# Antibody Fv variants against the molybdopterin synthase sulfur carrier subunit

The target is the molybdopterin synthase sulfur carrier subunit from Bacillaceae: MIKVLFFAELEEIVGTREFTIDQTEMTALEVKEFLKKQFPTLPVDRAMMAVNEEYVEETDVVKANDIVAFIPPVSGG

The starting Fv, numbered sequentially along each chain (prefixes H: and L:, none for target residues): VH: QVQLVQSGAEVKKPGASVKVSCKASGYTFTDHSLHWVRQAPGQGLEWMGRIRPRSGYTKYAPRLQDRVTMTRDTSTSTVYMELSSLRSEDTAVYYCARLTIGLYTDRPAEDYWGQGTTVTVSS VL: DVVMTQSPLSLPVTLGQPASISCKSSQSLLNAFGYNMLNWFQQRPGQSPRRLIYKGSNRASGVPDRFSGSGSGTDFTLKISRVEAEDVGVYYCMQTLGVQATFGQGTRLEIK

Here is the predicted structure of the unmutated complex.
């Protein structure tokens, strides 16, 4: 299973800090698209993605037991 | 205990390529990224890039992106860094390192460094 | 790219006296979680680098308490309260805010 963490405004929109995807392998883009279907109002396109506390890009691969985080961008970035 | 053991020194001519290995032991290889950092003689440290061993995904420093390739072999717990089109300014000690980033946890940072690999590029 | 600028580049210090090294970044290193993603590394002659400080002010395991980090945002300082002979080496700041890490130029600490 792939665990997803939401922070700040994203956590407020989802209503929880943690969400679990019952998949063994996904690209980071596929994770993002899955979450857009589950939470249609979630602004994941503006969020930065991290896997196991390191920033990643959409083509990166996420496997079972990885932790994916969606992190709102810092202002003035 | 965590160890990163690098391949031996290399002497190369300009225009050649070099491939340095870094063998990891003492931890689950696929759980941690490995970074490459180089240091030219008398100069500072330069971050070259990192690889995520589980996926094989890489990110390189923009200055080196056209010439550097990082790969891994999970069956031997080994990461490779290849630098092509070598120039005299690529003469350096090349380090692999496991570096904690810790974006959203307040846990102690841990880092482990290889012993370094000297690459000399000369005519 | 985040540019890291250290000063001074050369720091002769009398044994037993304090030392202070400055690091400035071209943009804030404060991340969304309230952490300053700034690290200090020490490199002793002939050795691999070693992390002293993470997240601006936290000492890494096994680092003596005479080393301290301070600062926030764009301005950071490494202090050594009493310089010892084994402190000779080069000190680097490094940012890990985003996907790319970058080092400062280094500060060479020498006993005068």
């Amino acid at each position: 299973m792939i665990k997803v963490l939401f922070f700040a405004e994203l956590e407020e929109i989802v209503g929880t800090r943690e969400f679990t995807i019952d998949q063994t392998e996904m690209t980071a883009l596929e994770v993002k698209e899955f979450l857009k279907k589950q939470f249609p109002t979630l602004p994941v396109d503006r969020a930065m993605m991290a896997v196991n506390e390191e920033y990643v890009e959409e083509t990166d691969v996420v496997k079972a037991n990885d932790i994916v985080a969606f992190i709102p961008p810092v202002s003035g970035g | 205990q965590v160890q990163l053991v690098q391949s031996g020194a290399e002497v190369k001519k300009p225009g050649a390529s070099v491939k340095v290995s870094c063998k990891a032991s003492g931890y689950t290889f696929t759980d941690h990224s490995l970074h490459w950092v180089r240091q030219a003689p008398g100069q500072g440290l330069e971050w070259m890039g990192r690889i995520r061993p589980r996926s094989g995904y890489t990110k390189y420093a923009p200055r080196l992106q056209d010439r550097v390739t990082m790969t891994r072999d999970t069956s031997t717990s080994t990461v490779y860094m290849e630098l092509s089109s070598l120039r005299s300014e690529d003469t350096a000690v090349y380090y692999c390192a496991r570096l904690t980033i810790g974006l959203y946890t307040d846990r102690p940072a841990e880092d482990y460094w290889g012993q370094g690999t000297t690459v000399t590029v000369s005519s | 790219d985040v540019v890291m600028t250290q000063s001074p580049l050369s720091l002769p210090v009398t044994l037993g006296q304090p030392a202070s090294i400055s690091c400035k970044s071209s943009q804030s290193l404060l991340n969304a979680f309230g952490y300053n993603m700034l690290n200090w590394f020490q490199q002793r002659p002939g050795q691999s680098p070693r992390r002293l400080i993470y997240k601006g002010s936290n000492r890494a395991s096994g680092v003596p308490d005479r080393f301290s980090g301070s600062g926030s945002g764009t301005d950071f300082t490494l202090k050594i309260s009493r310089v010892e002979a084994e402190d000779v080496g080069v000190y680097y700041c490094m940012q890990t805010l985003g996907v790319q890490a970058t080092f400062g130029q280094g500060t060479r600490l020498e006993i005068k």

Every structure and binding effect described here is computed, not measured.

## Variant 1: H:R52L and H:Y104H

In CDR-H2, H:R52 forms salt bridges with D60 and D66, touches V51 and hydrogen-bonds to the V61 backbone. In CDR-H3, H:Y104 lies against L5, F7, E53 and A69, with a backbone hydrogen bond to E53.

The binder with both mutations is predicted to badly underperform the template, here the starting Fv. It has no reliable pose, and neither mutation can be blamed individually.

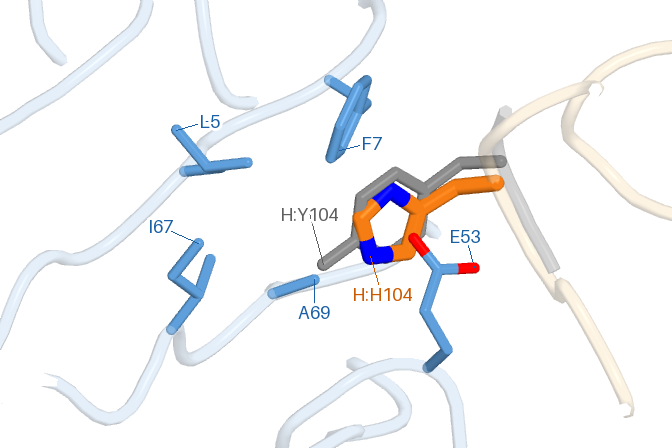
H:Y104H beside L5, F7, E53, I67 and A69, with the old side chain gray, the new one orange and target residues blue. Only one of the repeated predictions is pictured each time, with dashes for its possible hydrogen bonds; some don't hold up in repeat predictions, and the text doesn't count them.

## Variant 2: H:R52Y and L:V99M

Tyrosine replaces the arginine bridging D60 and D66, while methionine replaces a CDR-L3 valine touching Y55. The pair appears detrimental to predicted binding. The pose shifts, with H:Y52 against E54 and L:M99 still on Y55. The lost salt bridges are a plausible cause, although this variant cannot separate the mutations.

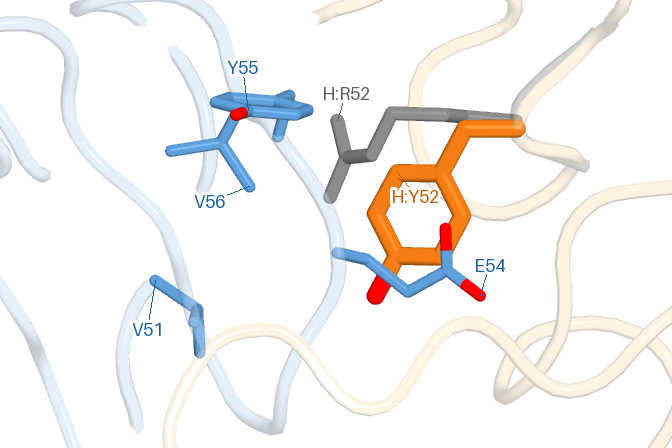
H:R52Y near V51, E54, Y55 and V56, with the old binder laid onto the new pose.

## Variant 3: H:R52K

This mutation keeps the positive charge that pairs with D60 and D66. The predicted change in binding is a decrease. H:K52 pairs with E54 instead and touches V56. Charge alone seems insufficient, probably because arginine's broad guanidinium group can engage several partners in a way lysine's single amine cannot.

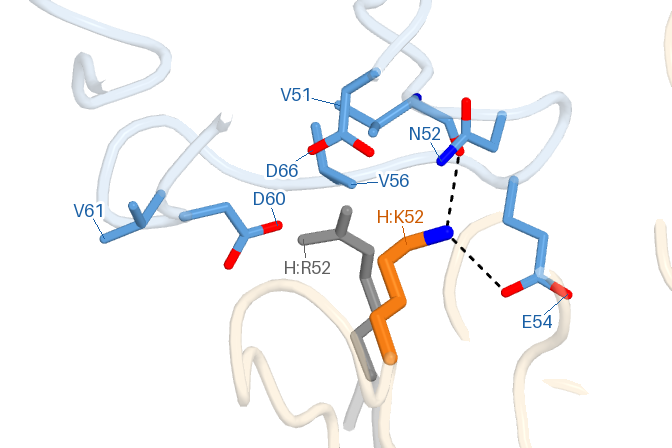
H:R52K among V51, E54, V56, D60, V61 and D66.

## Variant 4: L:G56A

L:G56 in CDR-L2 has no lasting contact with the target. The binder with L:G56A is predicted to match the template. Alanine makes no lasting contact either, which likely explains the result, and the template keeps glycine.

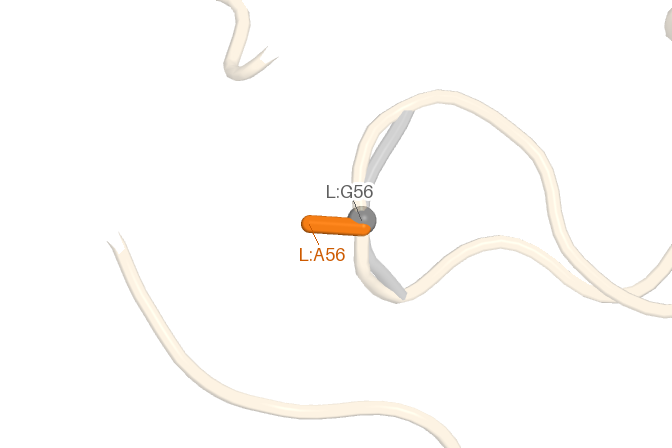
L:G56A, with no target residue close enough to draw.

## Variant 5: H:R52Y

The arginine contacting V51, D60, V61 and D66 now becomes tyrosine with no accompanying mutation. H:R52Y appears harmful to modelled binding.

The ring rests on E54 and V56 in a shifted pose. H:R50 loses its hydrogen bond to the Y55 backbone, H:R54 leaves K63 and H:S55 leaves V61, although other contacts form. This suggests that H:R52 helps position the whole loop.

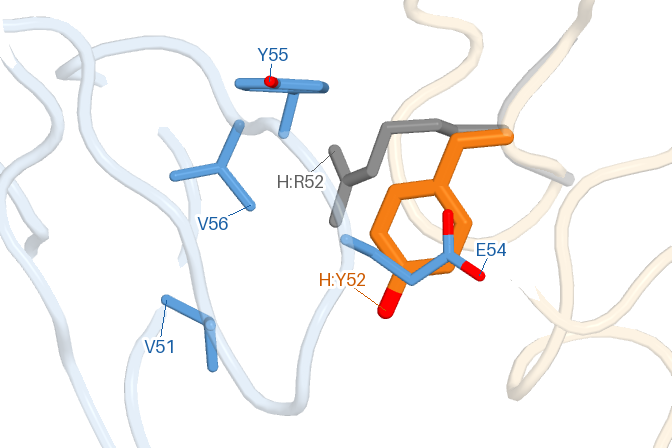
H:R52Y near V51, E54, Y55 and V56, with the old binder superimposed on the new pose.

## Variant 6: H:R52E and H:G102K

One mutation reverses the charge facing D60 and D66. The other puts lysine at a CDR-H3 glycine that only grazes E53. The computed effect on binding is a large decrease, and no dependable pose emerges. Repulsion between glutamate and the aspartates is plausible, but losing glycine's flexibility could also matter.

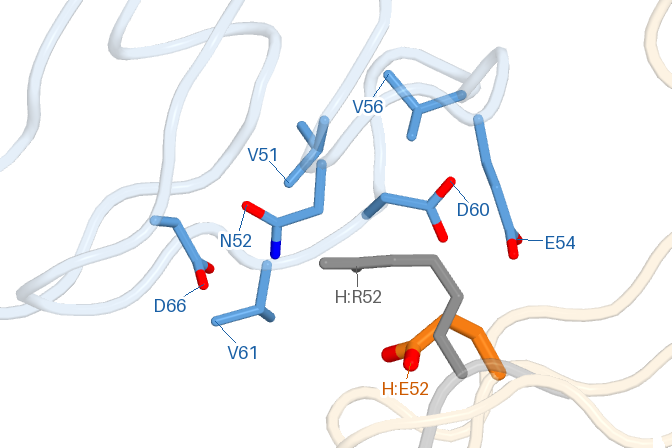
H:R52E among V51, E54, V56, D60, V61 and D66.

## Variant 7: L:A32I

L:A32 in CDR-L1 only just reaches I71, P72 and V74. The binder with L:A32I is predicted to outbind the template. Isoleucine sits against all three, so the larger side chain probably buries nonpolar surface that alanine leaves exposed. This variant becomes the template.

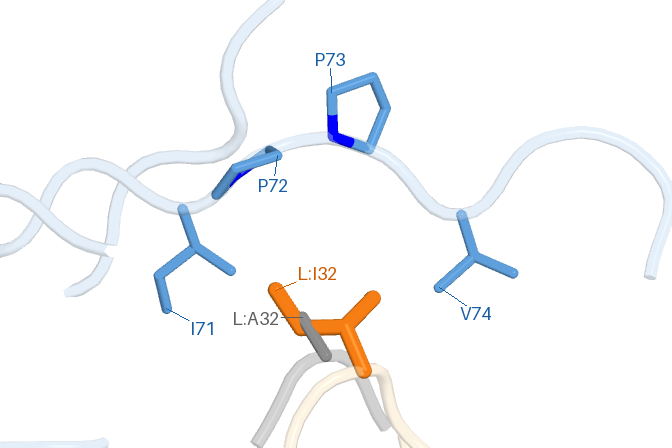
L:A32I beside I71, P72, P73 and V74.

## Variant 8: H:Y104F and L:I32P

The tyrosine on L5, F7, E53 and A69 loses its hydroxyl, and the isoleucine on I71, P72 and V74 becomes proline. Together they appear detrimental to predicted binding.

H:F104 keeps the tyrosine's contacts, whereas L:P32 retains only I71. H:R52 also loses V51, V61 and D66. Reduced packing by proline may contribute, but neither mutation is tested alone.

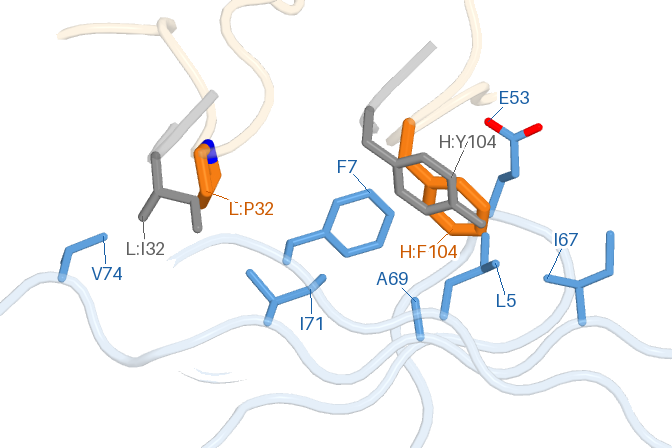
H:Y104F and L:I32P with L5, F7, E53, A69, I71 and V74.

## Variant 9: H:Y104R and L:I32L

Arginine replaces the ring on L5, F7 and A69, and the isoleucine on I71, P72 and V74 becomes its isomer. The expected change in binding is a steep drop, with no trustworthy pose. Placing a charge on a nonpolar patch seems the likelier problem, though leucine's effect is unresolved.

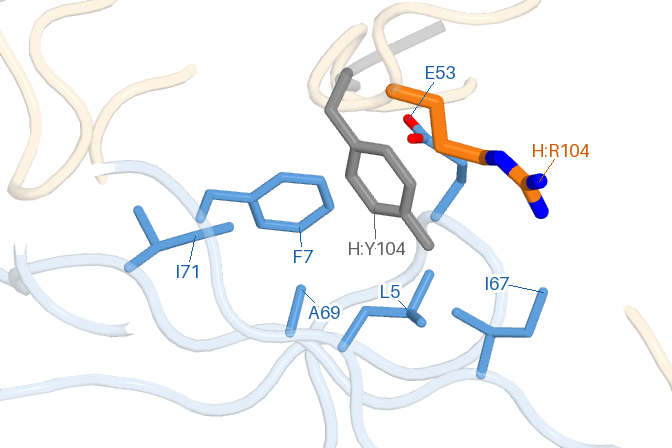
H:Y104R beside L5, F7, E53, I67, A69 and I71.

## Variant 10: H:Y104R and L:L97D

The same ring replacement now accompanies aspartate at a CDR-L3 leucine that brushes Y55. This binder is predicted to fall far short of the template and cannot be placed reliably. Two poor results sharing H:Y104R suggest that the patch disfavors arginine, without isolating that effect.

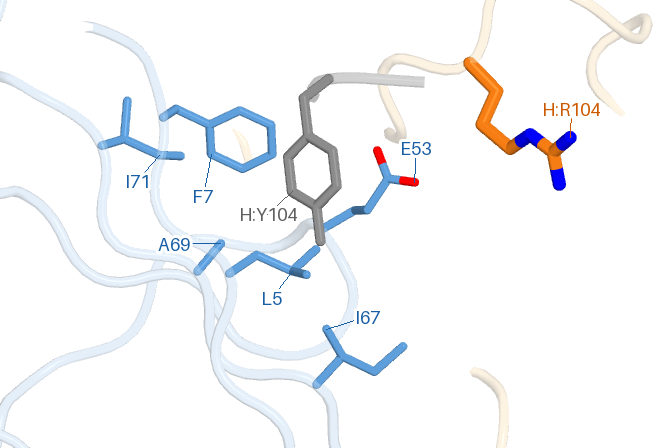
H:Y104R near L5, F7, E53 and A69, with the variant laid onto the earlier design's pose.

## Variant 11: H:P53V

H:P53 sits between two contacting arginines in CDR-H2 but makes no persistent target contact itself. H:P53V appears inconsequential for predicted binding. Valine makes no persistent contact either, and the template is unchanged.

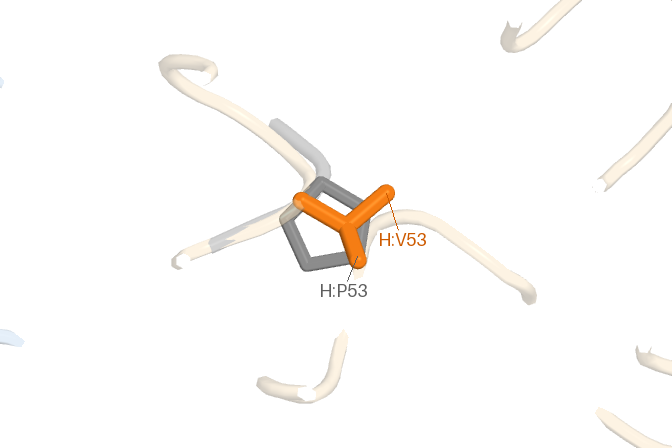
H:P53V, with no target residue near enough to show.

## Variant 12: H:P53V and L:V99M

The same proline replacement is combined with methionine at the valine touching Y55. The predicted change in binding is an increase, and both mutations enter the template.

L:M99 spans Y55, V56 and E57, while H:V53 still has no steady partner and H:R50 loses a salt bridge to E54. Since H:P53V alone is neutral, methionine's reach probably supplies the gain, though the two may cooperate. In variant 2, with H:R52Y and a shifted pose, methionine reaches only Y55.

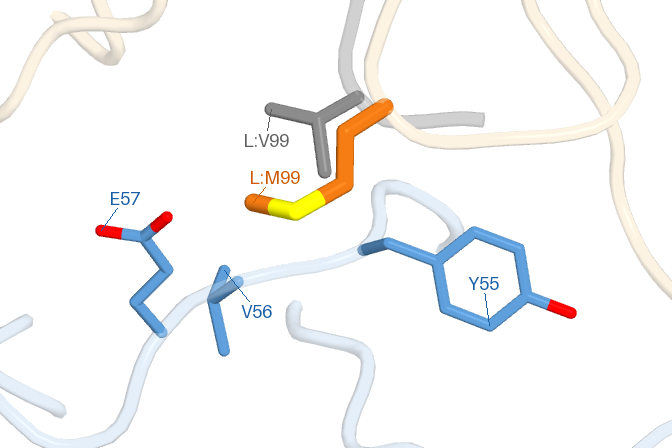
L:V99M beside Y55, V56 and E57.

## Variant 13: H:S33G and H:R52V

H:S33 in CDR-H1 hydrogen-bonds to E54, and in this template H:R52 engages V51, D60 and the V61 backbone. The double mutant is predicted to underperform the template by a wide margin. There is no convincing pose to inspect, but neither glycine nor valine can supply the original polar side-chain interactions.

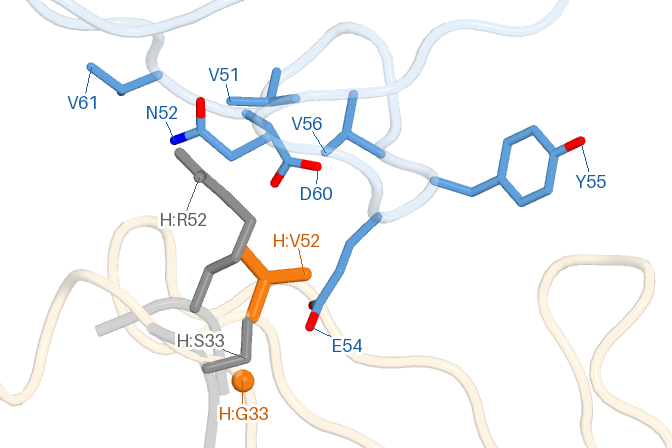
H:R52V and H:S33G with V51, E54, Y55, D60 and V61.

## Variant 14: H:R52Y and H:Y57R

Two CDR-H2 residues trade identities: the arginine paired with D60, and a tyrosine that lies on T59 and D60 and hydrogen-bonds to the T59 backbone. The swap appears severely detrimental to computed binding and leaves the pose uncertain. The loop's net charge is unchanged, so placement presumably matters more than composition.

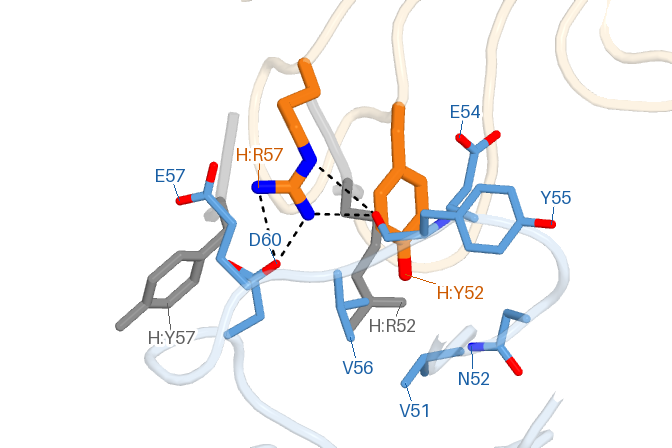
H:R52Y and H:Y57R with V51, E54, V56, E57 and D60.

## Variant 15: H:S33R and H:Y57A

The serine bonded to E54 grows into arginine, and the tyrosine on T59 and D60 shrinks to alanine. The modelled effect on binding is a decrease.

H:R33 forms a salt bridge with E54, but H:A57 hardly reaches D60. Contacts from H:R50 to Y55, H:K59 to E57 and H:I101 to E54 also disappear. The new bridge apparently cannot offset these losses, whichever mutation causes them.

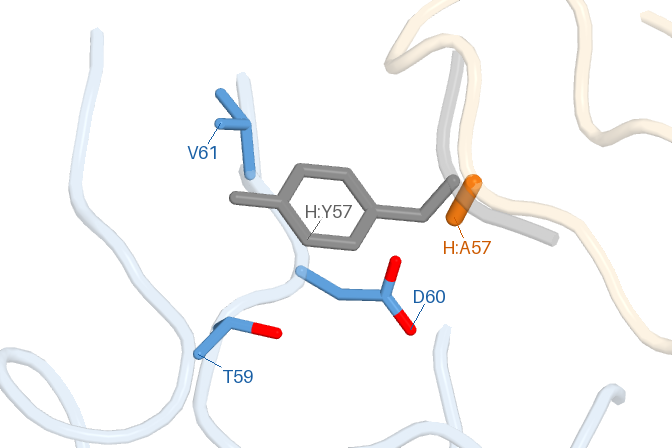
H:Y57A beside T59, D60 and V61.

## Variant 16: H:H35R and H:R52W

H:H35 in CDR-H1 skims E54, while H:R52 holds V51, D60 and V61. The binder with both mutations is predicted to trail far behind the template.

H:R35 and H:R50 gain salt bridges to E54, and H:W52 lies against E54, V56 and D60, hydrogen-bonding to D60. However, the bridges from H:R52 to D60 and H:K59 to E57 are gone. Extra charge around E54 seems a poor substitute, though the mutations' separate effects are unknown.

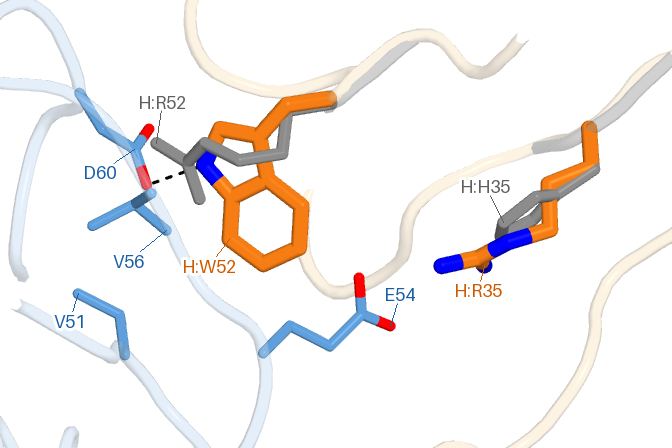
H:R52W and H:H35R near V51, E54, V56 and D60, with the old binder laid onto the new pose.

## Variant 17: H:R54K

H:R54 in CDR-H2 rests against K63 and D66 and forms a salt bridge with D66. H:R54K appears beneficial to predicted binding and joins the template.

Lysine keeps those contacts and adds a hydrogen bond to the A64 backbone. H:Y57 gains contact with V56 and a bond to the E57 backbone, while L:I32 loses V74. The smaller charged group may let CDR-H2 settle more snugly.

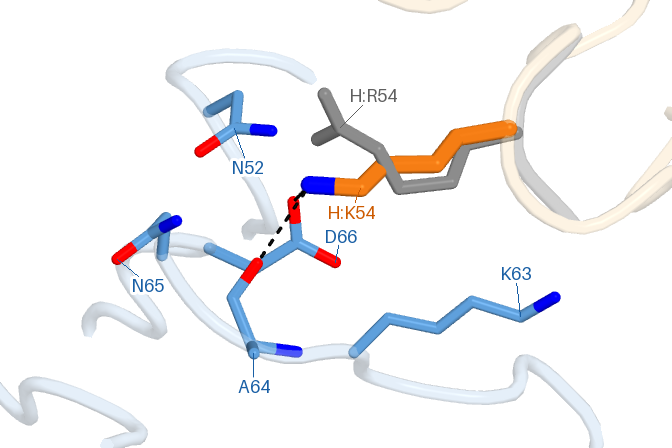
H:R54K beside N52, K63, A64, N65 and D66.

## The best design and what this target wants

The best design carries H:P53V, H:R54K, L:A32I and L:V99M. It is predicted to bind far better than the starting Fv, with a confidently modelled interface.

Its sequence is: VH: QVQLVQSGAEVKKPGASVKVSCKASGYTFTDHSLHWVRQAPGQGLEWMGRIRVKSGYTKYAPRLQDRVTMTRDTSTSTVYMELSSLRSEDTAVYYCARLTIGLYTDRPAEDYWGQGTTVTVSS VL: DVVMTQSPLSLPVTLGQPASISCKSSQSLLNIFGYNMLNWFQQRPGQSPRRLIYKGSNRASGVPDRFSGSGSGTDFTLKISRVEAEDVGVYYCMQTLGMQATFGQGTRLEIK

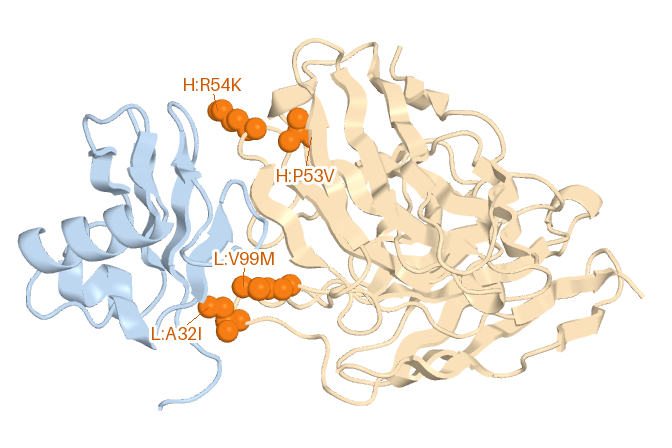
The whole final complex, with the target pale blue, the binder pale orange and side chains that differ from the start as orange spheres.

Along the target's acidic loops, the predictions favor precisely placed positive charges: H:R52 at D60 and D66, H:K54 at D66, and H:K59 at E57. Hydrogen bonds support them, from H:S33 to E54, H:R50 to Y55, H:Y57 to E57, and the backbone of H:L103 through H:T105 to E53.

For packing, they favor an aromatic ring on L5, F7 and A69, supplied by H:Y104, with L:F33 alongside on F7 and I71. They also favor hydrophobic side chains with enough reach: L:I32 on I71 and P72, and probably L:M99 across Y55 to E57.

Above all, the predictions argue against replacing H:R52, since every variant that does so ranks lower, even with lysine. On the weaker evidence of paired mutations, they also disfavor arginine or histidine in place of H:Y104, proline in place of L:I32, removing the H:Y57 ring, and adding salt bridges to E54 at the expense of existing contacts.